The surface this binder covers is a largely helical face, with adjoining loops, of a transcription regulator from Haladaptatus, the TrmB N-terminal domain-containing protein. The binder is a three-helix miniprotein. Every structure and effect on binding described here is computed, not measured.

Target: METMATVCGVHKAAFRVYLTVLDHPHSTRAEIAERLDRDQSTIGKQLQPLYDQDLVTRYPRTVTSSGVKYLHVAQPLAETTEWLQQKLDRWTDSVLAQLTQLHVT

Starting binder: PRSPTAEAAAILISLLERQLKRVRRRGRRSSDVEEALEAILERFKGRPGNDDEEVVIEIFYVVDSLA

Predicted structure:
């Protein structure tokens, strides 16, 4: 399997969870699971690499008199896409340098 | 108002278009990478917004594969 080492280091399924949290900040695990039509246990597994890469963080909040829920927040998209823009720019520059080296334009 | 994912999809498509225009050269064969990026553009450009998540994911994965 080719490396999926985006700045994230995560598979597509986990990346979908990141985008869900990005679009719906301060969601509980149950809310994330409902939006993605997945089991909470599956979402919990997919959240683990997101925590490891700091793409998603969680925090406790007292939301009712009955206890504490963990709410999730995603890394701002601008930070996540910065790596992508840099890599695409480097690829573009490499192609243009090769064309100059070939002396075809 | 667009969600962050929808905004990201639009921004990434525009970025990809801009970079491909810079590298495109008439009369030479496109590289496999250029063809893959162009295929992503054709697949998603002008589509209704309910595929925005897929646009973001596919662009990330193709760009991650660049040398």
């Amino acid at each position: 399997m080719e490396t999926m080492a985006t700045v994230c280091g995560v598979h597509k399924a986990a990346f979908r969870v990141y985008l869900t949290v990005l679009d719906h900040p301060h969601s509980t695990r149950a809310e994330i699971a409902e939006r993605l039509d997945r089991d909470q246990s599956t979402i919990g597994k997919q959240l683990q690499p997101l925590y490891d890469q700091d793409l998603v963080t969680r925090y406790p909040r007292t939301v009712t008199s009955s206890g504490v829920k963990y709410l999730h927040v995603a890394q701002p998209l601008a930070e996540t896409t910065e790596w992508l823009q840099q890599k695409l720019d480097r690829w573009t520059d490499s192609v243009l340098a090769q064309l100059t080296q070939l002396h075809v334009t | 108002p667009r969600s962050p994912t929808a905004e990201a999809a639009a921004i990434l498509i525009s970025l990809l278009e801009r970079q491909l225009k810079r590298v495109r050269r008439r009369g030479r064969r496109s590289s496999d990478v250029e063809e893959a990026l162009e295929a992503i553009l054709e697949r998603f450009k002008g589509r209704p917004g309910n595929d925005d998540e897929e646009v973001v994911i596919e662009i990330f994965y193709v760009v991650d594969s660049l040398a």

Each variant makes substitutions in the binder and is compared with the best design so far, initially the starting one.

Q: Is L37D+F60E likely to harm binding?

A: Yes, severely, and no reliable complex is predicted. Binder Leu37 in helix 2 rests against target Trp91, while Phe60 in helix 3 sits among the target's Phe15, Thr80, Thr81, Trp83 and Leu84. Burying carboxylates in such places is probably costly.

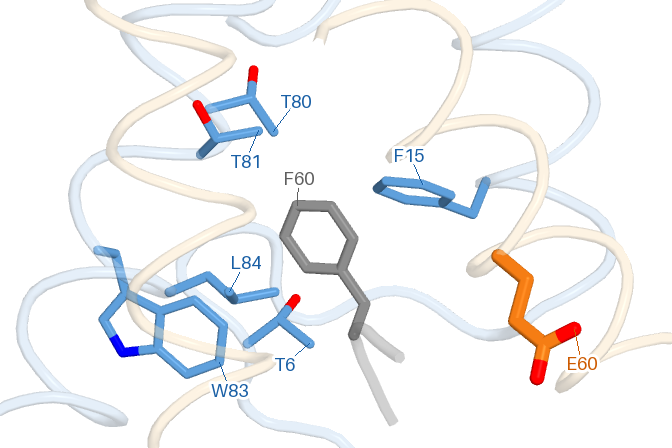
F60E, overlaid on the earlier pose near target Phe15, Trp83 and Leu84, with the old side chain gray, the new orange and target residues blue. Each close-up shows one of several predicted models, with close polar atoms joined by dashes; the text follows the consensus of the predictions, so the two can differ.

Q: Is predicted binding gained or reduced with V33A+I57V?

A: Neither; it is about the same. In helix 2, binder Ala33 only grazes target Trp91, which valine contacted. In helix 3, Val57 keeps target Lys12 and Arg16 but falls short of Leu19. These lost contacts appear dispensable. The starting design stays.

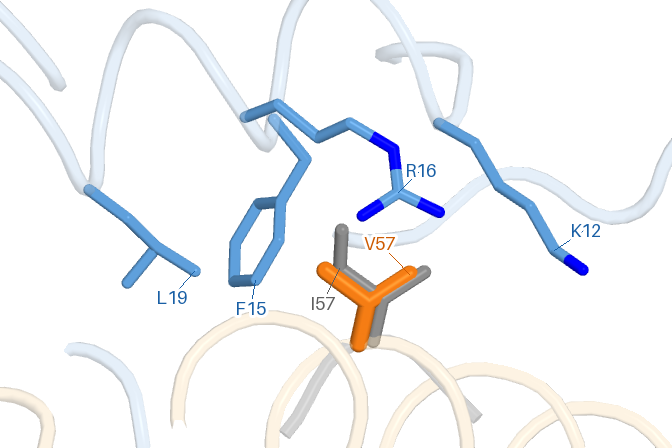
I57V beside target Lys12, Arg16 and Leu19.

Q: Before ordering L20G+V63L, should we expect it to hurt binding?

A: Yes, greatly; the binder cannot be placed with confidence. Its Leu20 in helix 1 touches target Trp91, and its Val63 meets target Leu84 and Lys87. Glycine may loosen the helix, or leucine may crowd its neighbors.

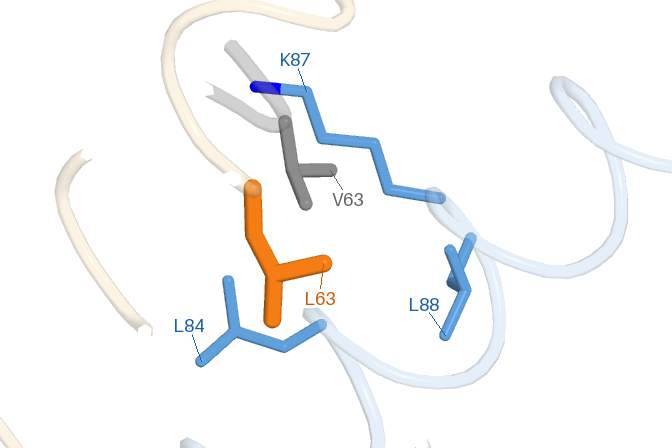
V63L beside target Leu84, Lys87 and Leu88.

Q: Does R26E+A36V+I57V cost any predicted binding?

A: No, it gains, and all three substitutions carry forward. Binder Val36 reaches target Trp91, which alanine did not, while position 26 has no lasting contact either way. Val57 again gives up target Leu19. Elsewhere, binder Gln19 gains a hydrogen bond to target Gln85 and binder Asp64 a salt bridge to target Lys87, though binder Leu15 and Val23 lose packing. Covering the tryptophan plausibly helps, but its share is not isolated.

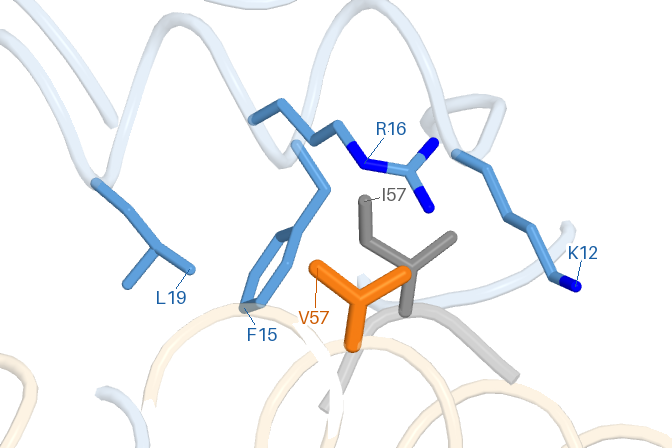
I57V with target Lys12, Phe15, Arg16 and Leu19.

Q: Is E7R+A67Q likely to be harmful?

A: No, it is likely beneficial, and becomes the best design so far. Binder Arg7 in helix 1 has less contact with target Leu77 than glutamate had, and the terminal residue 67 only brushes target Trp91 before and after. The contacts do not explain the gain.

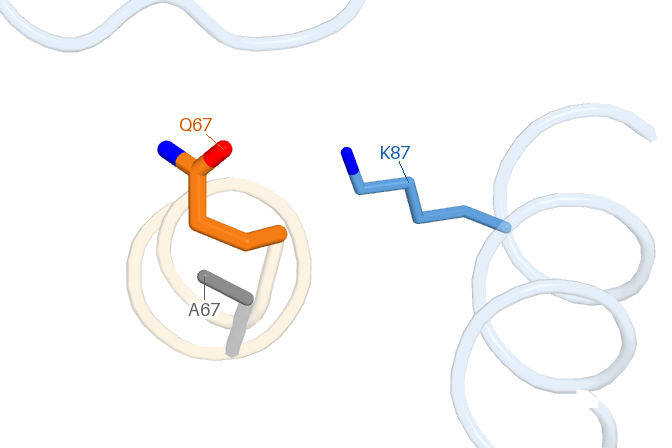
A67Q near target Lys87.

Q: Does modelled binding rise or fall with R29K+L66H?

A: It falls. Binder Lys29, in a loop, grazes target Leu99, where arginine had no stable contact. His66 in the tail still meets target Trp91, but binder Leu37 loses that ring, and the binder's Gln19 loses its bond to target Gln85. The more polar histidine may disturb packing around the tryptophan.

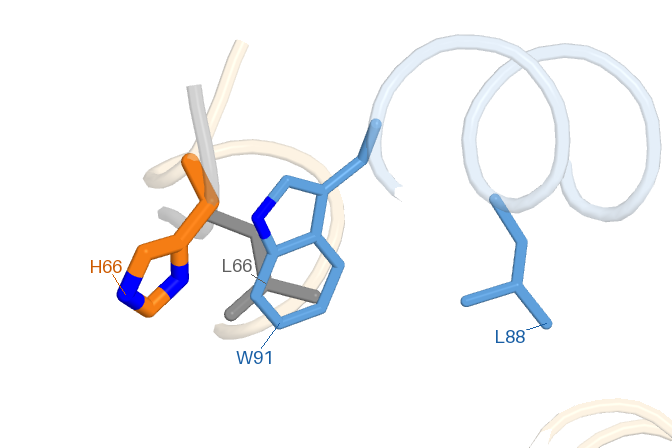
L66H beside target Leu88 and Trp91.

Q: Would ordering P4A+A8T+L12E be expected to set binding back?

A: Yes, badly, with no dependable pose. Along helix 1, binder Pro4 contacts target Leu22 and Asp23, binder Ala8 meets target Leu77, and binder Leu12 meets target Leu84. A charge against Leu84 is a reasonable suspect, though the other substitutions may contribute.

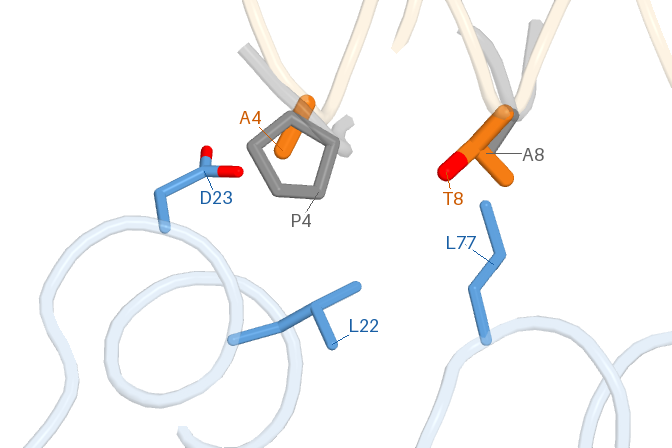
P4A+A8T, overlaid on the earlier pose near target Leu22, Asp23 and Leu77.

Q: Is there a predicted binding cost to R28L+V57I?

A: No, binding holds. Binder Leu28 reaches from its loop to target Leu96 and Leu99, which arginine does not steadily touch, and Ile57 recovers target Leu19. Extra nonpolar contact brings no clear gain here, so neither substitution is kept.

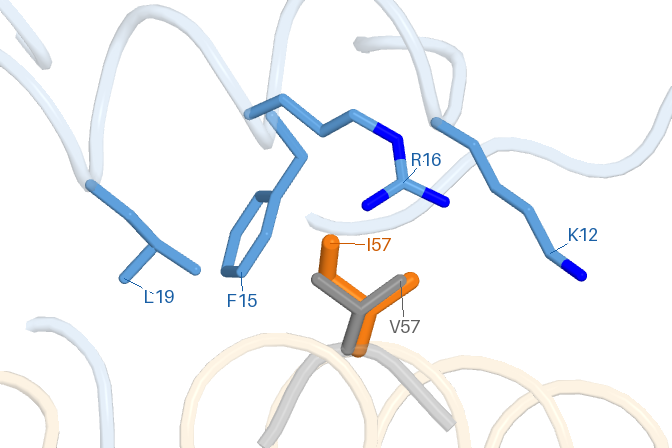
V57I beside target Lys12, Arg16 and Leu19.

Q: Is L12M+E54D likely to damage binding?

A: No, it is likely neutral, and is not carried forward. Binder Met12 lies against target Leu84 as leucine does, and Asp54 in helix 3 retains the salt bridge to target Arg16. Preserving each side chain's character seems sufficient.

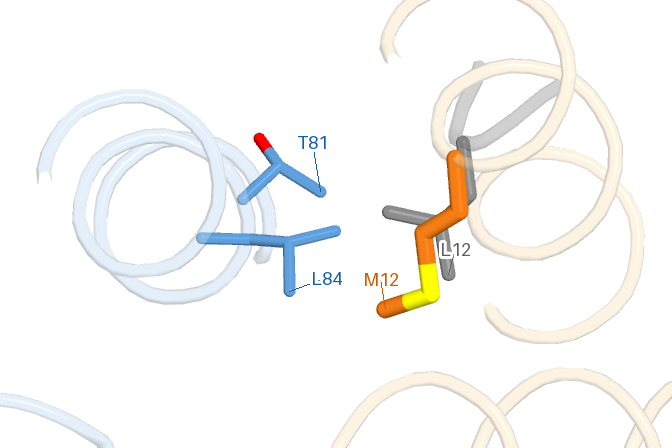
L12M beside target Thr81 and Leu84.

Q: Is computed binding gained or reduced with R22K+D64Y+Q67L?

A: Sharply reduced. Binder Arg22 in helix 1 forms salt bridges with target Asp89 and Asp93; lysine keeps only Asp89. Binder Tyr64 trades contacts with target Val7 and Lys87 for Cys8, Phe15, Gln53 and Trp83, while binder Leu67 settles against Lys87. Binder Leu12 also leaves target Leu84. The bulky tyrosine may shift the fit, with the lost salt bridge adding to the cost.

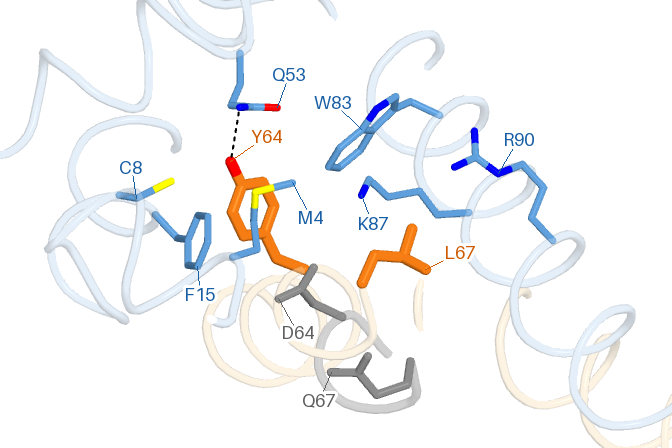
D64Y+Q67L among target Cys8, Phe15, Gln53, Trp83 and Lys87.

Q: Before R28E+L66M goes on an order sheet, is it predicted to hurt?

A: Yes, binding suffers. Binder Glu28 gains a hydrogen bond to target His103, and Met66 touches target Leu88 as well as Trp91. Binder Gln19 loses its bond to target Gln85, as it does alongside L66H. That loss may matter, but the contacts give no clear explanation.

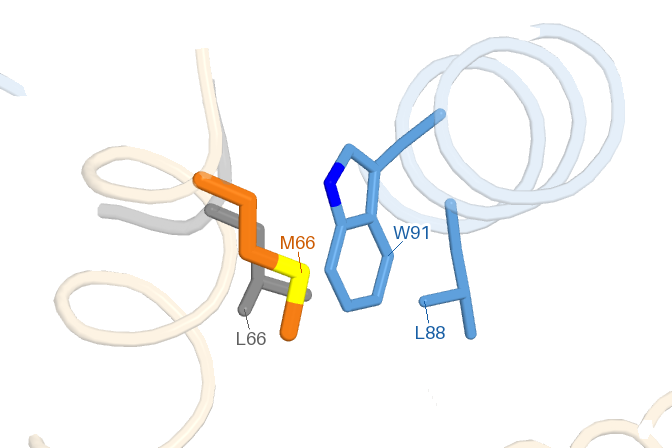
L66M beside target Leu88 and Trp91.

Q: Does L16E+E54I cost anything in modelled binding?

A: Yes, a great deal, and no convincing complex emerges. Binder Leu16 in helix 1 lies against target Leu88, and binder Glu54 pairs with target Arg16. The variant puts a charge at a nonpolar contact and removes one from a salt bridge; either could be responsible.

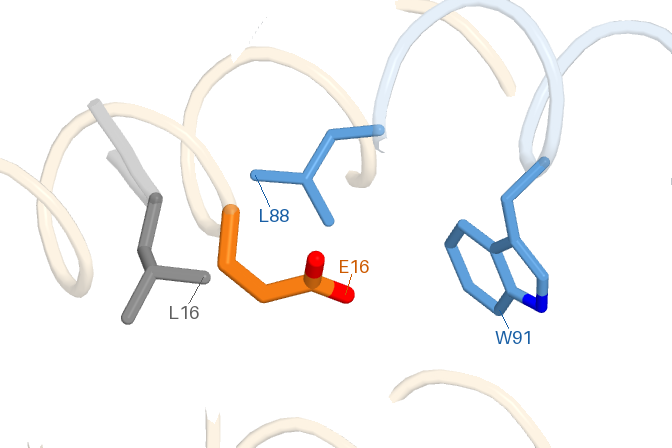
L16E near target Leu88 and Trp91.

Q: Is V33A+D64A likely to weaken binding?

A: No, it likely helps, and both substitutions carry forward. Binder Ala33 retains target Trp91 and Val95. At the end of helix 3, Ala64 loses the backbone hydrogen bond to target Lys87 and only skims Thr6, Val7, Trp83 and Lys87. Binder Arg22 gains packing with target Thr92, and binder Glu26 with target Leu96. Removing a charge near nonpolar groups may help, especially as V33A was earlier part of a neutral pair, although in a different background.

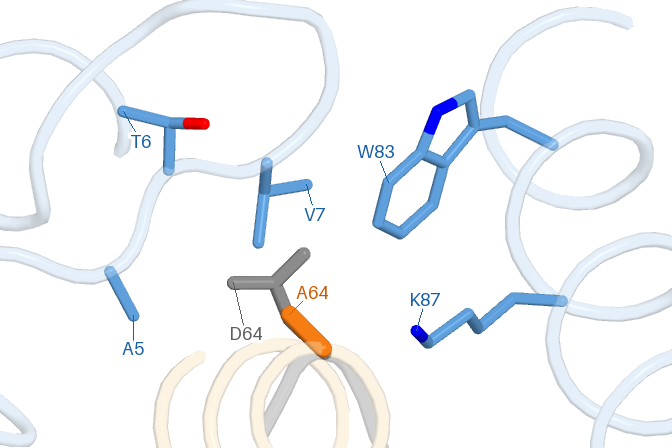
D64A near target Thr6, Val7, Trp83 and Lys87.

Q: Which way does L15V+E54D move predicted binding?

A: Neither way, so it is not kept. Binder residue 15 makes only glancing contacts, with target Thr81 and Gln85 as leucine and with Gln85 and Leu88 as valine. Binder Asp54 forms a salt bridge to target Arg16 that glutamate now lacks, without evident benefit.

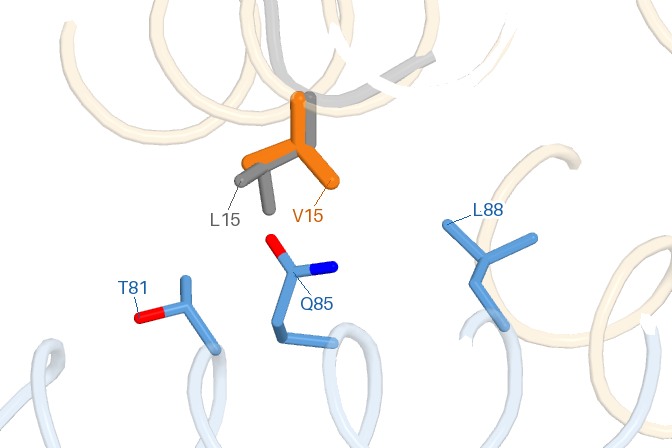
L15V near target Thr81, Gln85 and Leu88.

Q: If we order E58K+Y61A, should we expect binding to suffer?

A: Yes, heavily. Binder Tyr61 in helix 3 lies along target Ala5, Thr6, Val7, His11, Lys12 and Phe15, and hydrogen bonds to the backbone of Val10, His11 and Lys12. Alanine keeps only packing with Lys12. Binder Lys58 also loses glutamate's salt bridge to that lysine and may repel it.

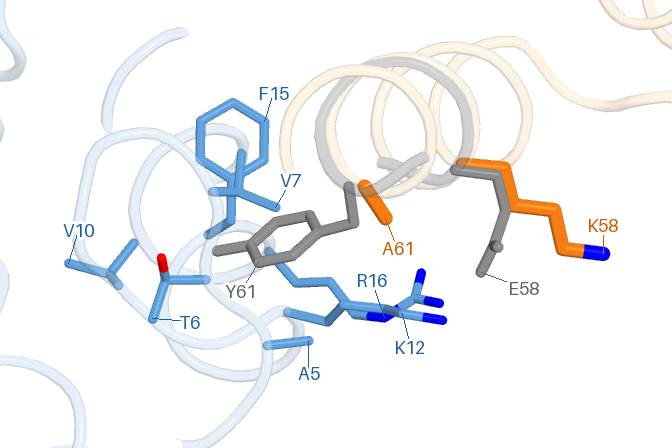
E58K+Y61A near target Thr6, Val7, Val10, Lys12 and Phe15.

Q: Does L16E+F60Y carry a predicted cost?

A: Yes, a large one. Binder Glu16 scarcely reaches target Leu88. Binder Tyr60 keeps target Phe15 but leaves Val7, Thr80, Thr81, Trp83 and Leu84, hydrogen bonding instead to the backbone of Cys8 and Val10. Binder Gln19 and Arg22 lose polar contacts too. The hydroxyl may pull the ring from its pocket, but L16E also appeared in an earlier large loss.

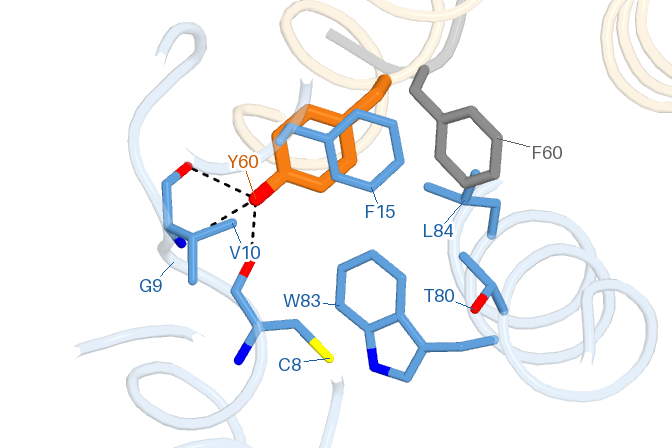
F60Y among target Cys8, Val10, Phe15, Trp83 and Leu84.

Q: Is V56N+L66E likely to harm binding?

A: Yes, strongly; no trustworthy pose is found. Binder Val56 in helix 3 contacts target Leu19, and binder Leu66 rests on target Trp91. Polar replacements probably suit these nonpolar partners poorly.

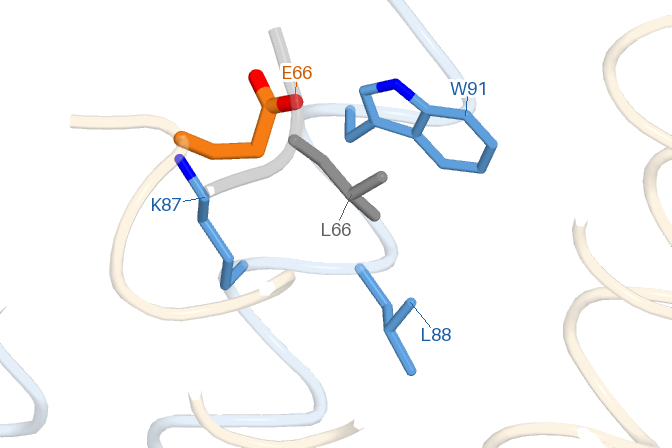
L66E, overlaid on the earlier pose near target Lys87, Leu88 and Trp91.

Q: Is predicted binding gained or reduced with A39S+D52T+Y61A?

A: Greatly reduced. Binder positions 39 and 52 have no persistent target contact before or after, while Ala61 again retains only target Lys12. Binder Leu12 also loses target Leu84, and binder Glu53 its salt bridge to target Arg16. Since binder Glu58 is untouched this time, the missing tyrosine is the likeliest cause.

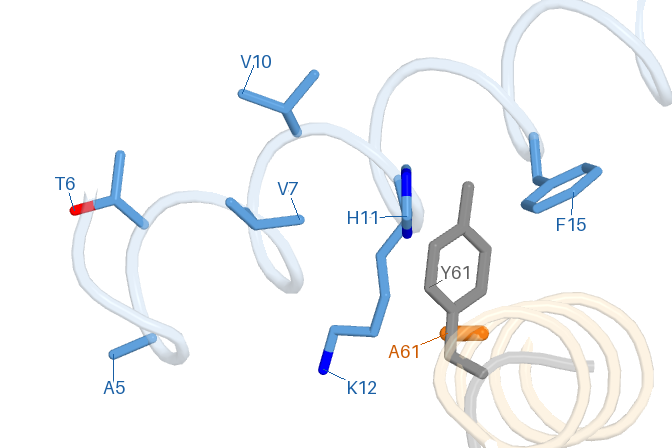
Y61A near target Thr6, Val7, Val10, His11, Lys12 and Phe15.

The best design overall carries E7R+R26E+V33A+A36V+I57V+D64A+A67Q. It is predicted to bind far better than the start, with a confidently modelled interface.

Final binder: PRSPTARAAAILISLLERQLKRVRREGRRSSDAEEVLEAILERFKGRPGNDDEEVVVEIFYVVASLQ

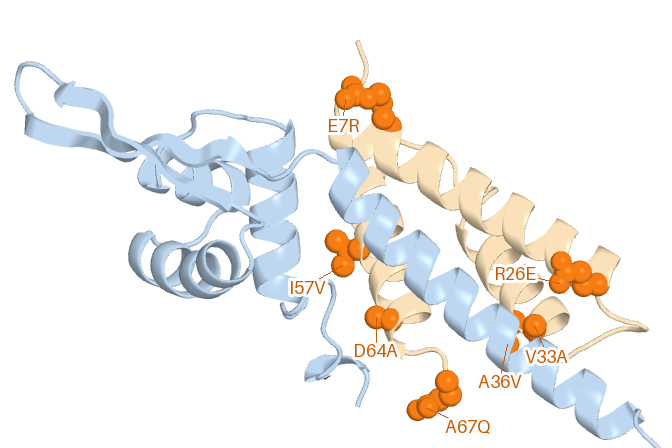
The final complex, with the target pale blue, the binder pale orange and side chains that differ from the start as orange spheres.

The predictions favor a binder with two aromatic anchors: Phe60 in the pocket lined by target Phe15, Trp83 and Leu84, and Tyr61 along the target's N-terminal loop. Around them, they favor nonpolar binder side chains at 12, 16 and 56, facing target Leu84, Leu88 and Leu19, and at 33, 36, 37 and 66, around target Trp91. The preferred polar partners are binder Arg22 for target Asp89 and Asp93, binder Gln19 for target Gln85 and Thr92, and binder Glu53 and Glu58 for target Arg16 and Lys12.

Binder position 64 does well as alanine, and conservative substitutions at 12, 15, 54 and 57 appear tolerated. Since substitutions come in groups, each preference is an inference. The predictions argue against placing acids at the nonpolar contacts, trimming Tyr61, replacing Phe60 or Leu66, adding bulk at 64, and assuming that more contacts mean tighter binding.